The target is bacterial ferrous iron transport protein A: MENSTNSNTLPQQTLADLRPGQSGVVVALHSQGPERRRMMDLGMVPGTRITMEMNSPLGDPVAYRVRGALVALRQEQARLVWITDAPIEGEVQAP

The starting design is a 66-residue minibinder: PPESEEERIIRIIKEKVKKEAKGHKSPAGERKAIIEIILEVVDEHDSDEGAFTFVVRLEELLKLLQ

Modelled complex:
Amino acid sequence: MENSTNSNTLPQQTLADLRPGQSGVVVALHSQGPERRRMMDLGMVPGTRITMEMNSPLGDPVAYRVRGALVALRQEQARLVWITDAPIEGEVQAP
Amino acid sequence: PPESEEERIIRIIKEKVKKEAKGHKSPAGERKAIIEIILEVVDEHDSDEGAFTFVVRLEELLKLLQ
């Protein structure tokens, strides 16, 4: 059942992969320096659900909702927030 | 102490919300306009020093329209 590992071939989603209305749960934060500290203070830590709200007409910056606050990120920043859309038991509300 | 970059950006956003979001006819339109203003101001004030992270509570901005 779990006899195979997929550690070297896992597809890795980031916040930059979300479309409006989609959510993901943070698995890792790879930002560095003062930005990392600020993002962690906002709750961008493993286990937190983040929702994509809206992008700019040109594609970034993008507005994300984190624990009731709006956070604007460039795509470079969003790529540093690794997420999963792991199944939530009983969940069928994908919209 | 001088106003921080974040405080200045927040002030600019609040001024724009008062002037530009006031004419919308619905709460949904006001919310969308506020988010659009936030994204516009953040884009205009992006710095060369790297990633720009900005935080604001939407409820606070919506109160400016009441």

The site centers on a target strand carrying Leu70, Val71 and Ala72. Nonpolar target residues flank it, Met54 and Pro61 on one side and helical Met39 and Leu42 on the other, with Arg38, Glu53, Arg65 and Arg74 around the rim. The binder pairs a short strand with this strand and rests its second helix against Met54 and Pro61. All structures and effects on binding here are computed, and none has been tested experimentally.

The first variant is Ala51→Gly, in a binder loop where alanine has no steady target contact. Predicted affinity is essentially unchanged, and the starting sequence remains the working design. Glycine only grazes target Arg74 and Gln77.

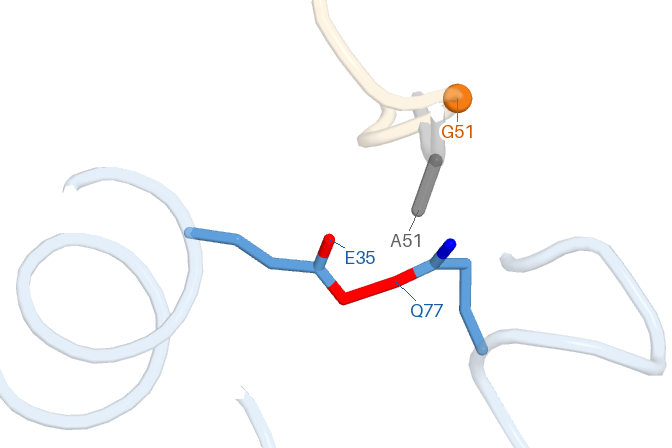
Ala51→Gly near target Glu35 and Gln77, with the old side chain gray, the new one orange and target residues blue. Only one of the repeated predictions is pictured each time, with dashes for its possible hydrogen bonds; the discussion ignores those that don't recur across predictions.

Next comes Ile35→Trp/Asp43→Leu/Val55→Leu. Binder Ile35 sits against target Met54 and Leu70, Asp43 touches Pro61 and forms a salt bridge with Arg74, and Val55 meets Leu42. The variant is predicted to bind far worse and is dropped. It has no reliable modeled pose. Larger side chains at 35 and 55 may crowd the interface, but the three effects cannot be separated.

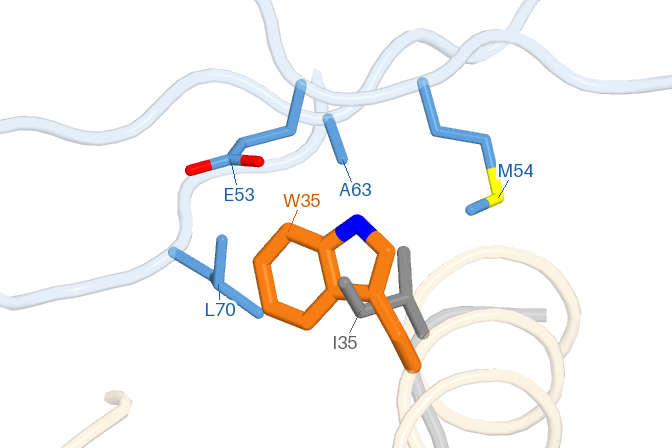
Ile35→Trp laid onto the earlier pose, with target Glu53, Met54, Ala63 and Leu70.

Lys32→Arg changes a second-helix residue that brushes target Met54. Expected affinity holds steady, and lysine stays. Arginine lies more fully against Met54, evidently to little benefit.

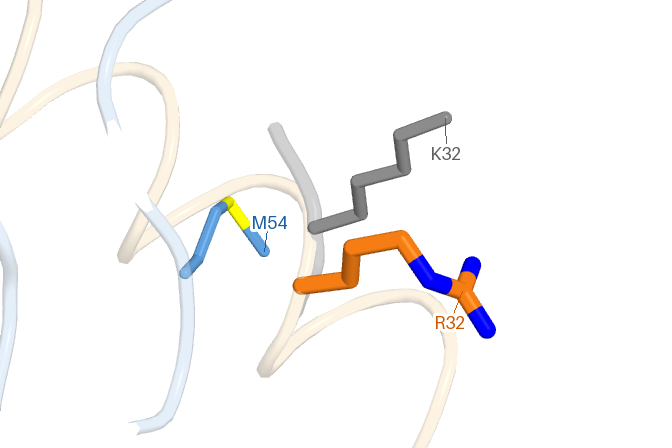
Lys32→Arg beside target Met54.

Val55→Ala shortens the binder strand residue facing target Leu42. This is expected to enhance affinity, and it becomes the working design. Alanine keeps the Leu42 contact and adds Val71. A smaller side chain may let the paired strands settle together while keeping the spot nonpolar.

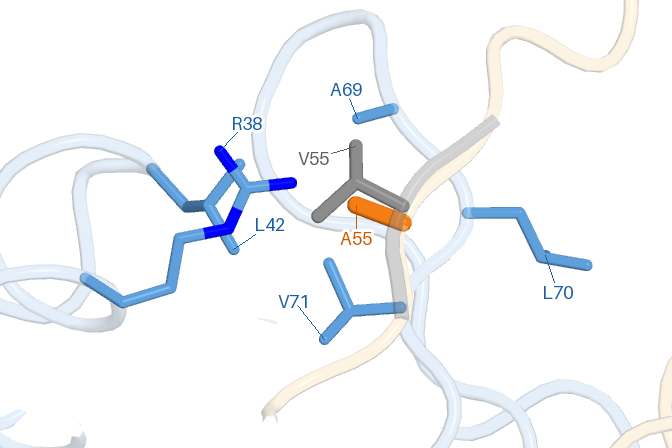
Val55→Ala among target Arg38, Leu42, Ala69, Leu70 and Val71.

Ala51→Gly is tried on this background, where the alanine lightly touches target Glu35. Binding is predicted to be much the same, so the replacement is not kept. Glycine skims Glu35 and Gln77, and binder Arg31 regains a salt bridge to Glu53 that the starting design also had.

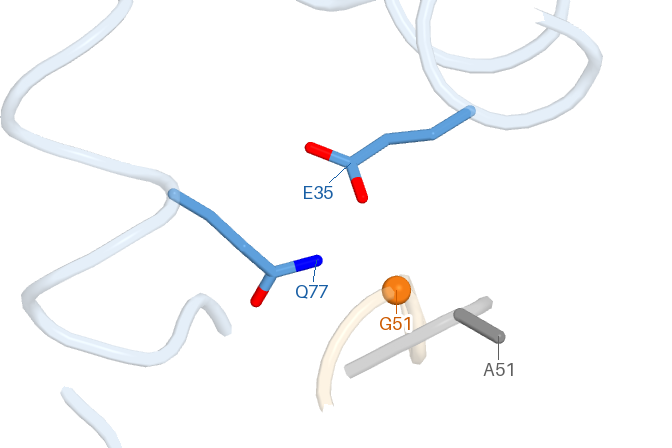
Ala51→Gly with target Glu35 and Gln77.

Val56→Asn alters a binder residue whose backbone hydrogen-bonds to that of target Leu70. It is expected to reduce affinity sharply and is discarded. The pose shifts and Asn56 has no steady contact. Binder Glu6 and Thr53 lose their bonds to Arg38, and Ile38 leaves Leu70, although Asp43 pairs with Arg74. Asparagine suits strands less well than valine, so even a backbone contact probably depends on the side chain behind it.

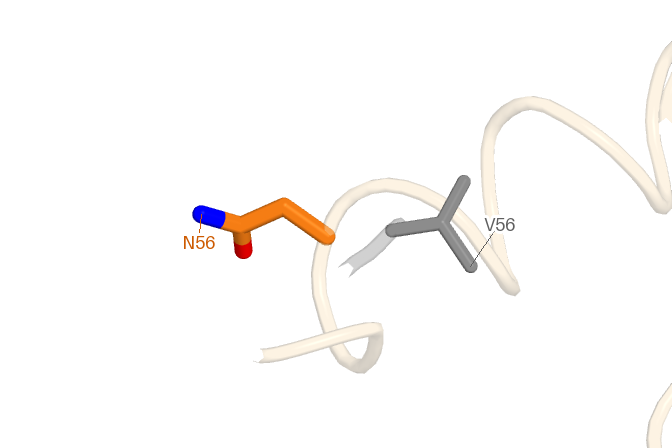
Val56→Asn with the old binder laid onto the new pose and no target residue close enough to draw.

In Ile38→Arg/Gly50→Ser/Ala51→His, the outgoing binder isoleucine rests on target Leu70, while the glycine and alanine just reach Arg74 and Glu35, respectively. Predicted binding is far worse, and the variant is set aside. No dependable pose emerges. A charge against Leu70 is a plausible cause, though the loop replacements could also contribute.

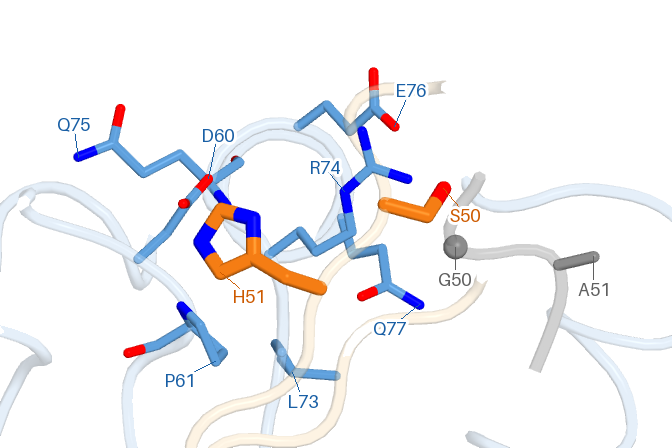
Gly50→Ser/Ala51→His laid onto the earlier pose, with target Asp60, Pro61 and Leu73 through Gln77.

Phe54→His changes the other binder strand residue that pairs backbone to backbone, here with target Ala72. The variant is predicted to bind worse, so phenylalanine stays. The hydrogen bond survives, leaving the loss unexplained by the contacts. Perhaps the more hydrophobic ring better supports the binder's own fold.

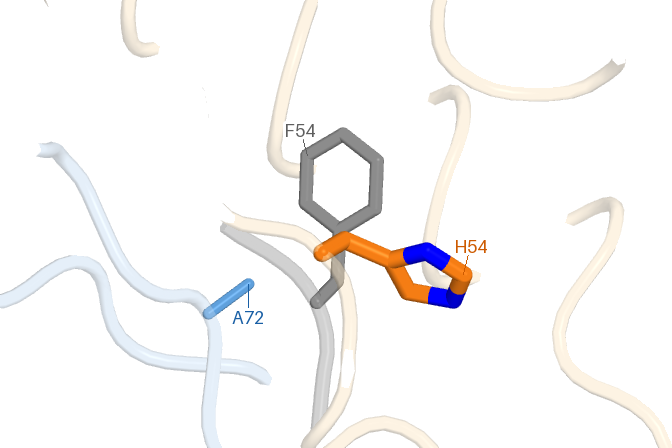
Phe54→His beside target Ala72.

Thr53→Ile falls just before the binder's strand, where threonine leans on target Arg38 and hydrogen-bonds to it through the backbone. The replacement is expected to enhance affinity and joins the working design. Isoleucine keeps both interactions and also reaches Met39 and Leu73. It branches like threonine but is longer and wholly nonpolar, which likely suits this hydrophobic patch.

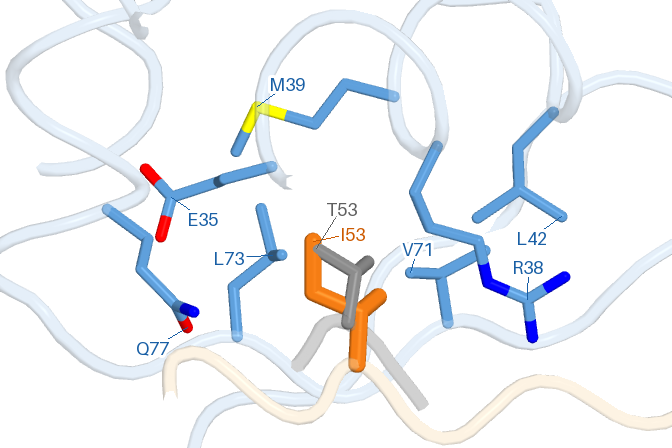
Thr53→Ile among target Glu35, Arg38, Met39, Leu42, Val71, Leu73 and Gln77.

Glu5→Leu/Asp46→Ala/Ala51→Gly follows. Binder Glu5 has no steady target contact, Asp46 forms a salt bridge with Arg74, and Ala51 brushes Glu35 and Gln77. This variant is predicted to bind better, and all three replacements carry forward. Neither Leu5 nor Ala46 holds a contact, Gly51 grazes Glu35, Arg74 and Gln77, and binder Phe52 gains a backbone hydrogen bond to Gln77. The loop may have relaxed into a better fit. Since Ala51→Gly alone was neutral in earlier backgrounds and the others were not isolated, no single replacement earns the credit.

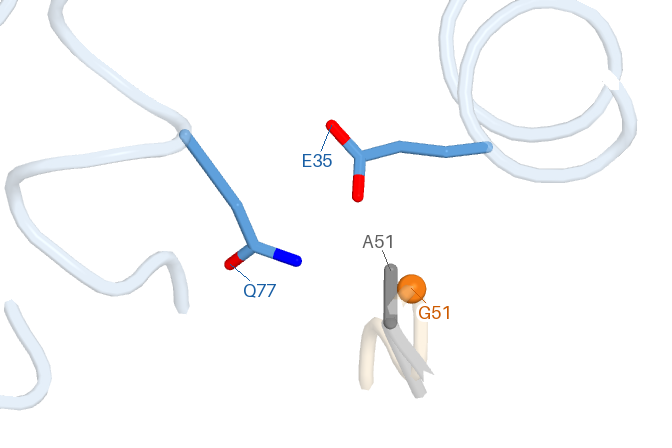
Ala51→Gly, part of the triple replacement, near target Glu35 and Gln77.

Ala55→Asp/Arg57→Asn/Leu58→Trp involves binder residues lying against target Leu42 and Val71, Gly68, and Leu70, respectively. It is expected to reduce affinity greatly and is not adopted. Asp55 only skims Ala69, Asn57 loses contact, and Trp58 scarcely meets Leu70. Binder Ile53 also loses its hydrogen bond to Arg38, and gains elsewhere, Leu39 with Ser56 and Asp43 with Arg74, do not compensate. Charge in a nonpolar spot and added bulk at 58 are both possible causes.

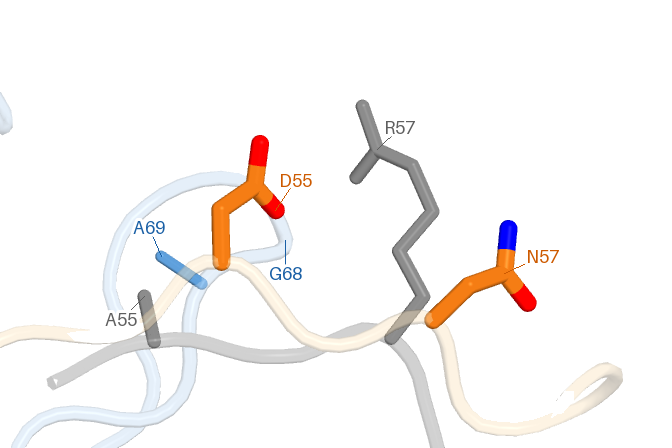
Ala55→Asp/Arg57→Asn with the old binder laid onto the new pose, near target Gly68 and Ala69.

Of the binder residues in Lys16→Arg/Arg57→Asp/Glu60→Asp, only Arg57 steadily touches the target, at Gly68. Predicted affinity hardly moves, and the working design stands. Asp57 keeps a faint Gly68 contact, and the other two still make none. Tolerance of a charge reversal suggests that position 57 is peripheral.

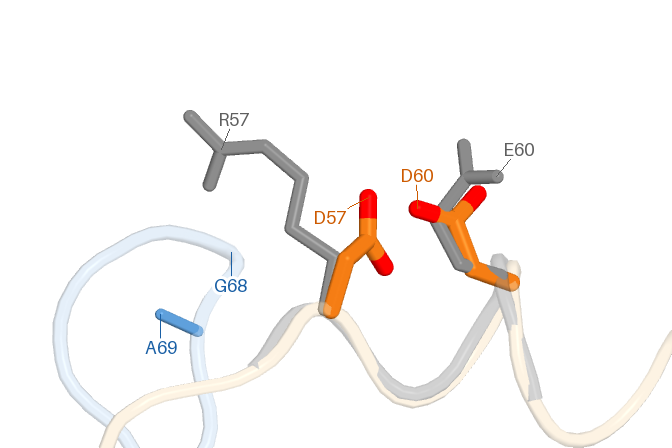
Arg57→Asp/Glu60→Asp near target Gly68 and Ala69.

Ile38→Val trims a binder side chain resting on target Leu70. The variant is predicted to bind about as well, and isoleucine is retained. Valine still reaches Leu70, so a slightly smaller hydrophobic residue seems sufficient.

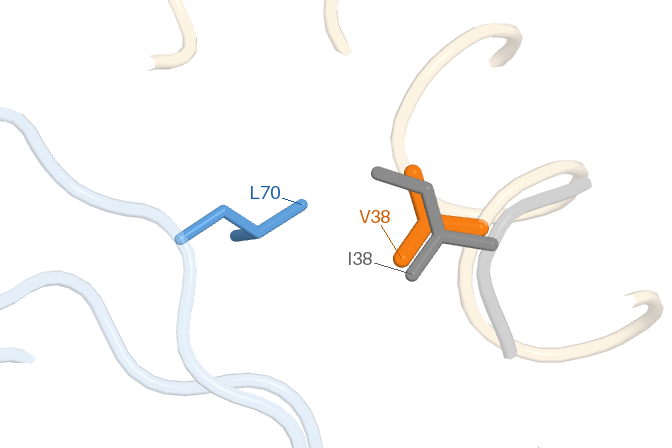
Ile38→Val beside target Leu70.

Ile35→Lys changes the binder residue spanning target Met54 and Leu70. A large drop in affinity is expected, so isoleucine stays. Lysine keeps both contacts and forms a salt bridge with Glu53, but it also approaches positively charged Arg65. Meanwhile binder Ile38 loses Leu70, and Ile53 loses its hydrogen bond to Arg38. The salt bridge probably cannot repay the repulsion and disturbed packing.

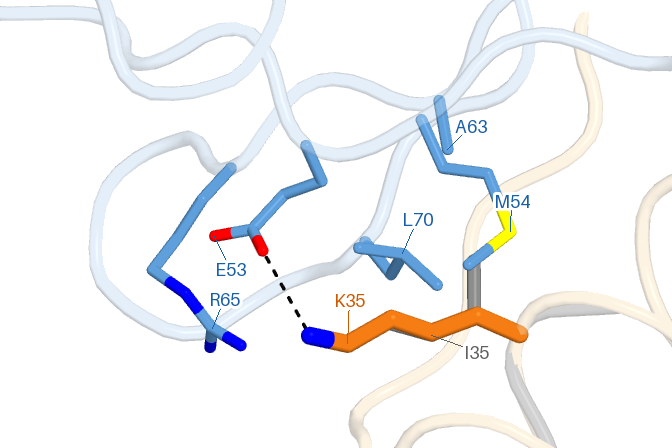
Ile35→Lys among target Glu53, Met54, Ala63, Arg65 and Leu70.

Lys32→Arg returns, with the lysine still at the fringe of target Met54. Again predicted affinity is level, and the replacement is left out. Arginine makes the same fuller Met54 contact as before.

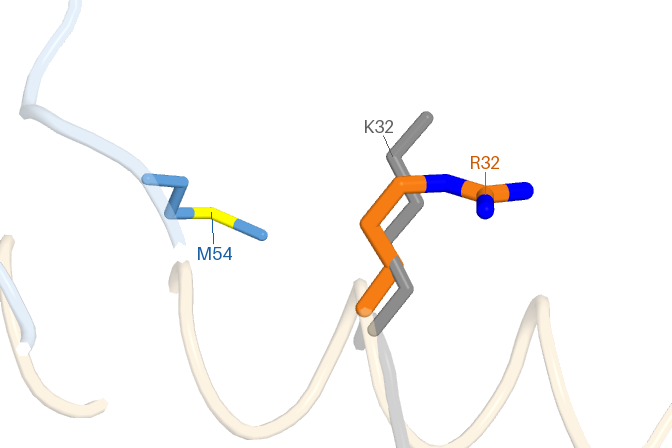
Lys32→Arg next to target Met54.

His45→Tyr concerns a second-helix position with no steady target contact. Expected binding is similar, and histidine remains. Tyrosine finds no partner on the target either.

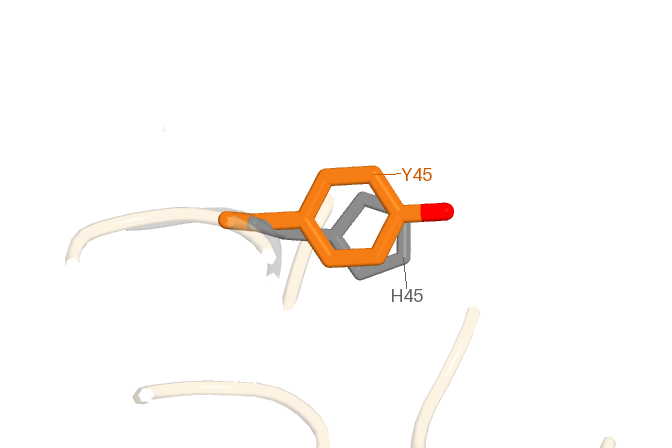
His45→Tyr, with no target residue close enough to draw.

Asp43→Ala shortens a binder residue that now touches target Pro61 without its original salt bridge to Arg74. No real change in affinity is predicted, and it is not kept. Alanine brushes Asp60 and Pro61, while binder Gly50 gains a backbone hydrogen bond to Arg74. The acidic group appears dispensable.

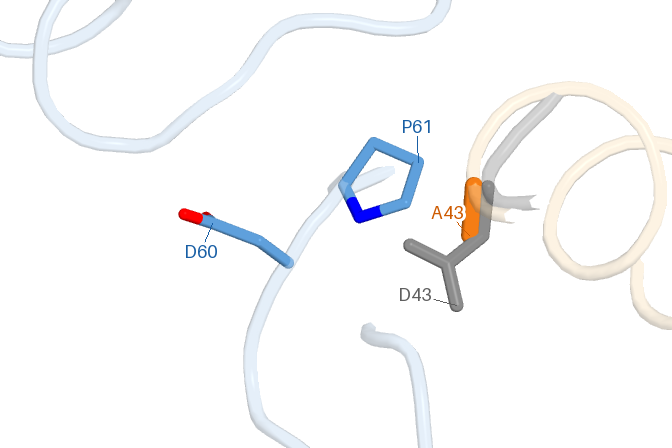
Asp43→Ala near target Asp60 and Pro61.

Asp43→Lys reverses the charge of that same residue beside target Pro61. Predicted binding is again comparable, and aspartate stays. Lysine also lies against Pro61. With acidic, small and basic residues faring alike, charge seems to matter little here.

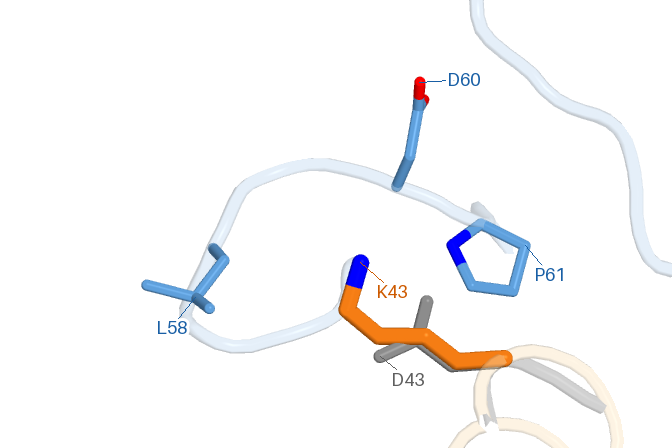
Asp43→Lys near target Leu58, Asp60 and Pro61.

The best design overall carries Glu5→Leu/Asp46→Ala/Ala51→Gly/Thr53→Ile/Val55→Ala. It has a confidently modeled interface and is predicted to bind far better than the start.

Its sequence is: PPESLEERIIRIIKEKVKKEAKGHKSPAGERKAIIEIILEVVDEHASDEGGFIFAVRLEELLKLLQ

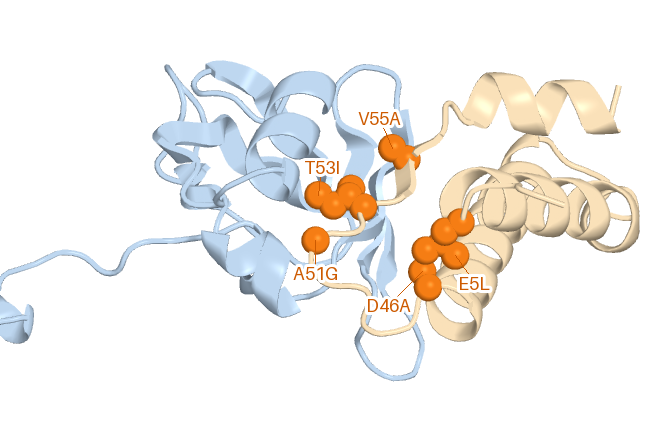
The final complex, with the target pale blue, the binder pale orange and side chains that differ from the start as orange spheres.

The predictions favor a paired strand with closely fitted nonpolar residues on either side. Binder Phe54 and Val56 hydrogen-bond to the backbone of target Ala72 and Leu70, and both do better than the polar alternatives tried. Position 55 favors a small nonpolar side chain against Leu42 and Val71, while position 53 favors a larger one reaching Met39 and Leu73. On the binder's second helix, the predictions favor isoleucine at 35 over Met54 and Leu70, and isoleucine or valine at 38. Binder Leu39 and Val42 cover the area around Pro61, though neither was varied, and Leu58 adds to the packing on Leu70.

The rim appears more forgiving. Binder Glu6 and Arg31 keep untested salt bridges to target Arg38 and Glu53, but those to Arg74 seem expendable, and binder positions 32, 43, 45 and 57 tolerate change. The predictions argue against polar replacements in the strand and against charge on the Met54 and Leu70 patch, even when it brings a salt bridge. Extra bulk at binder positions 35, 55 and 58 is also suspect, though it was only tried alongside other replacements.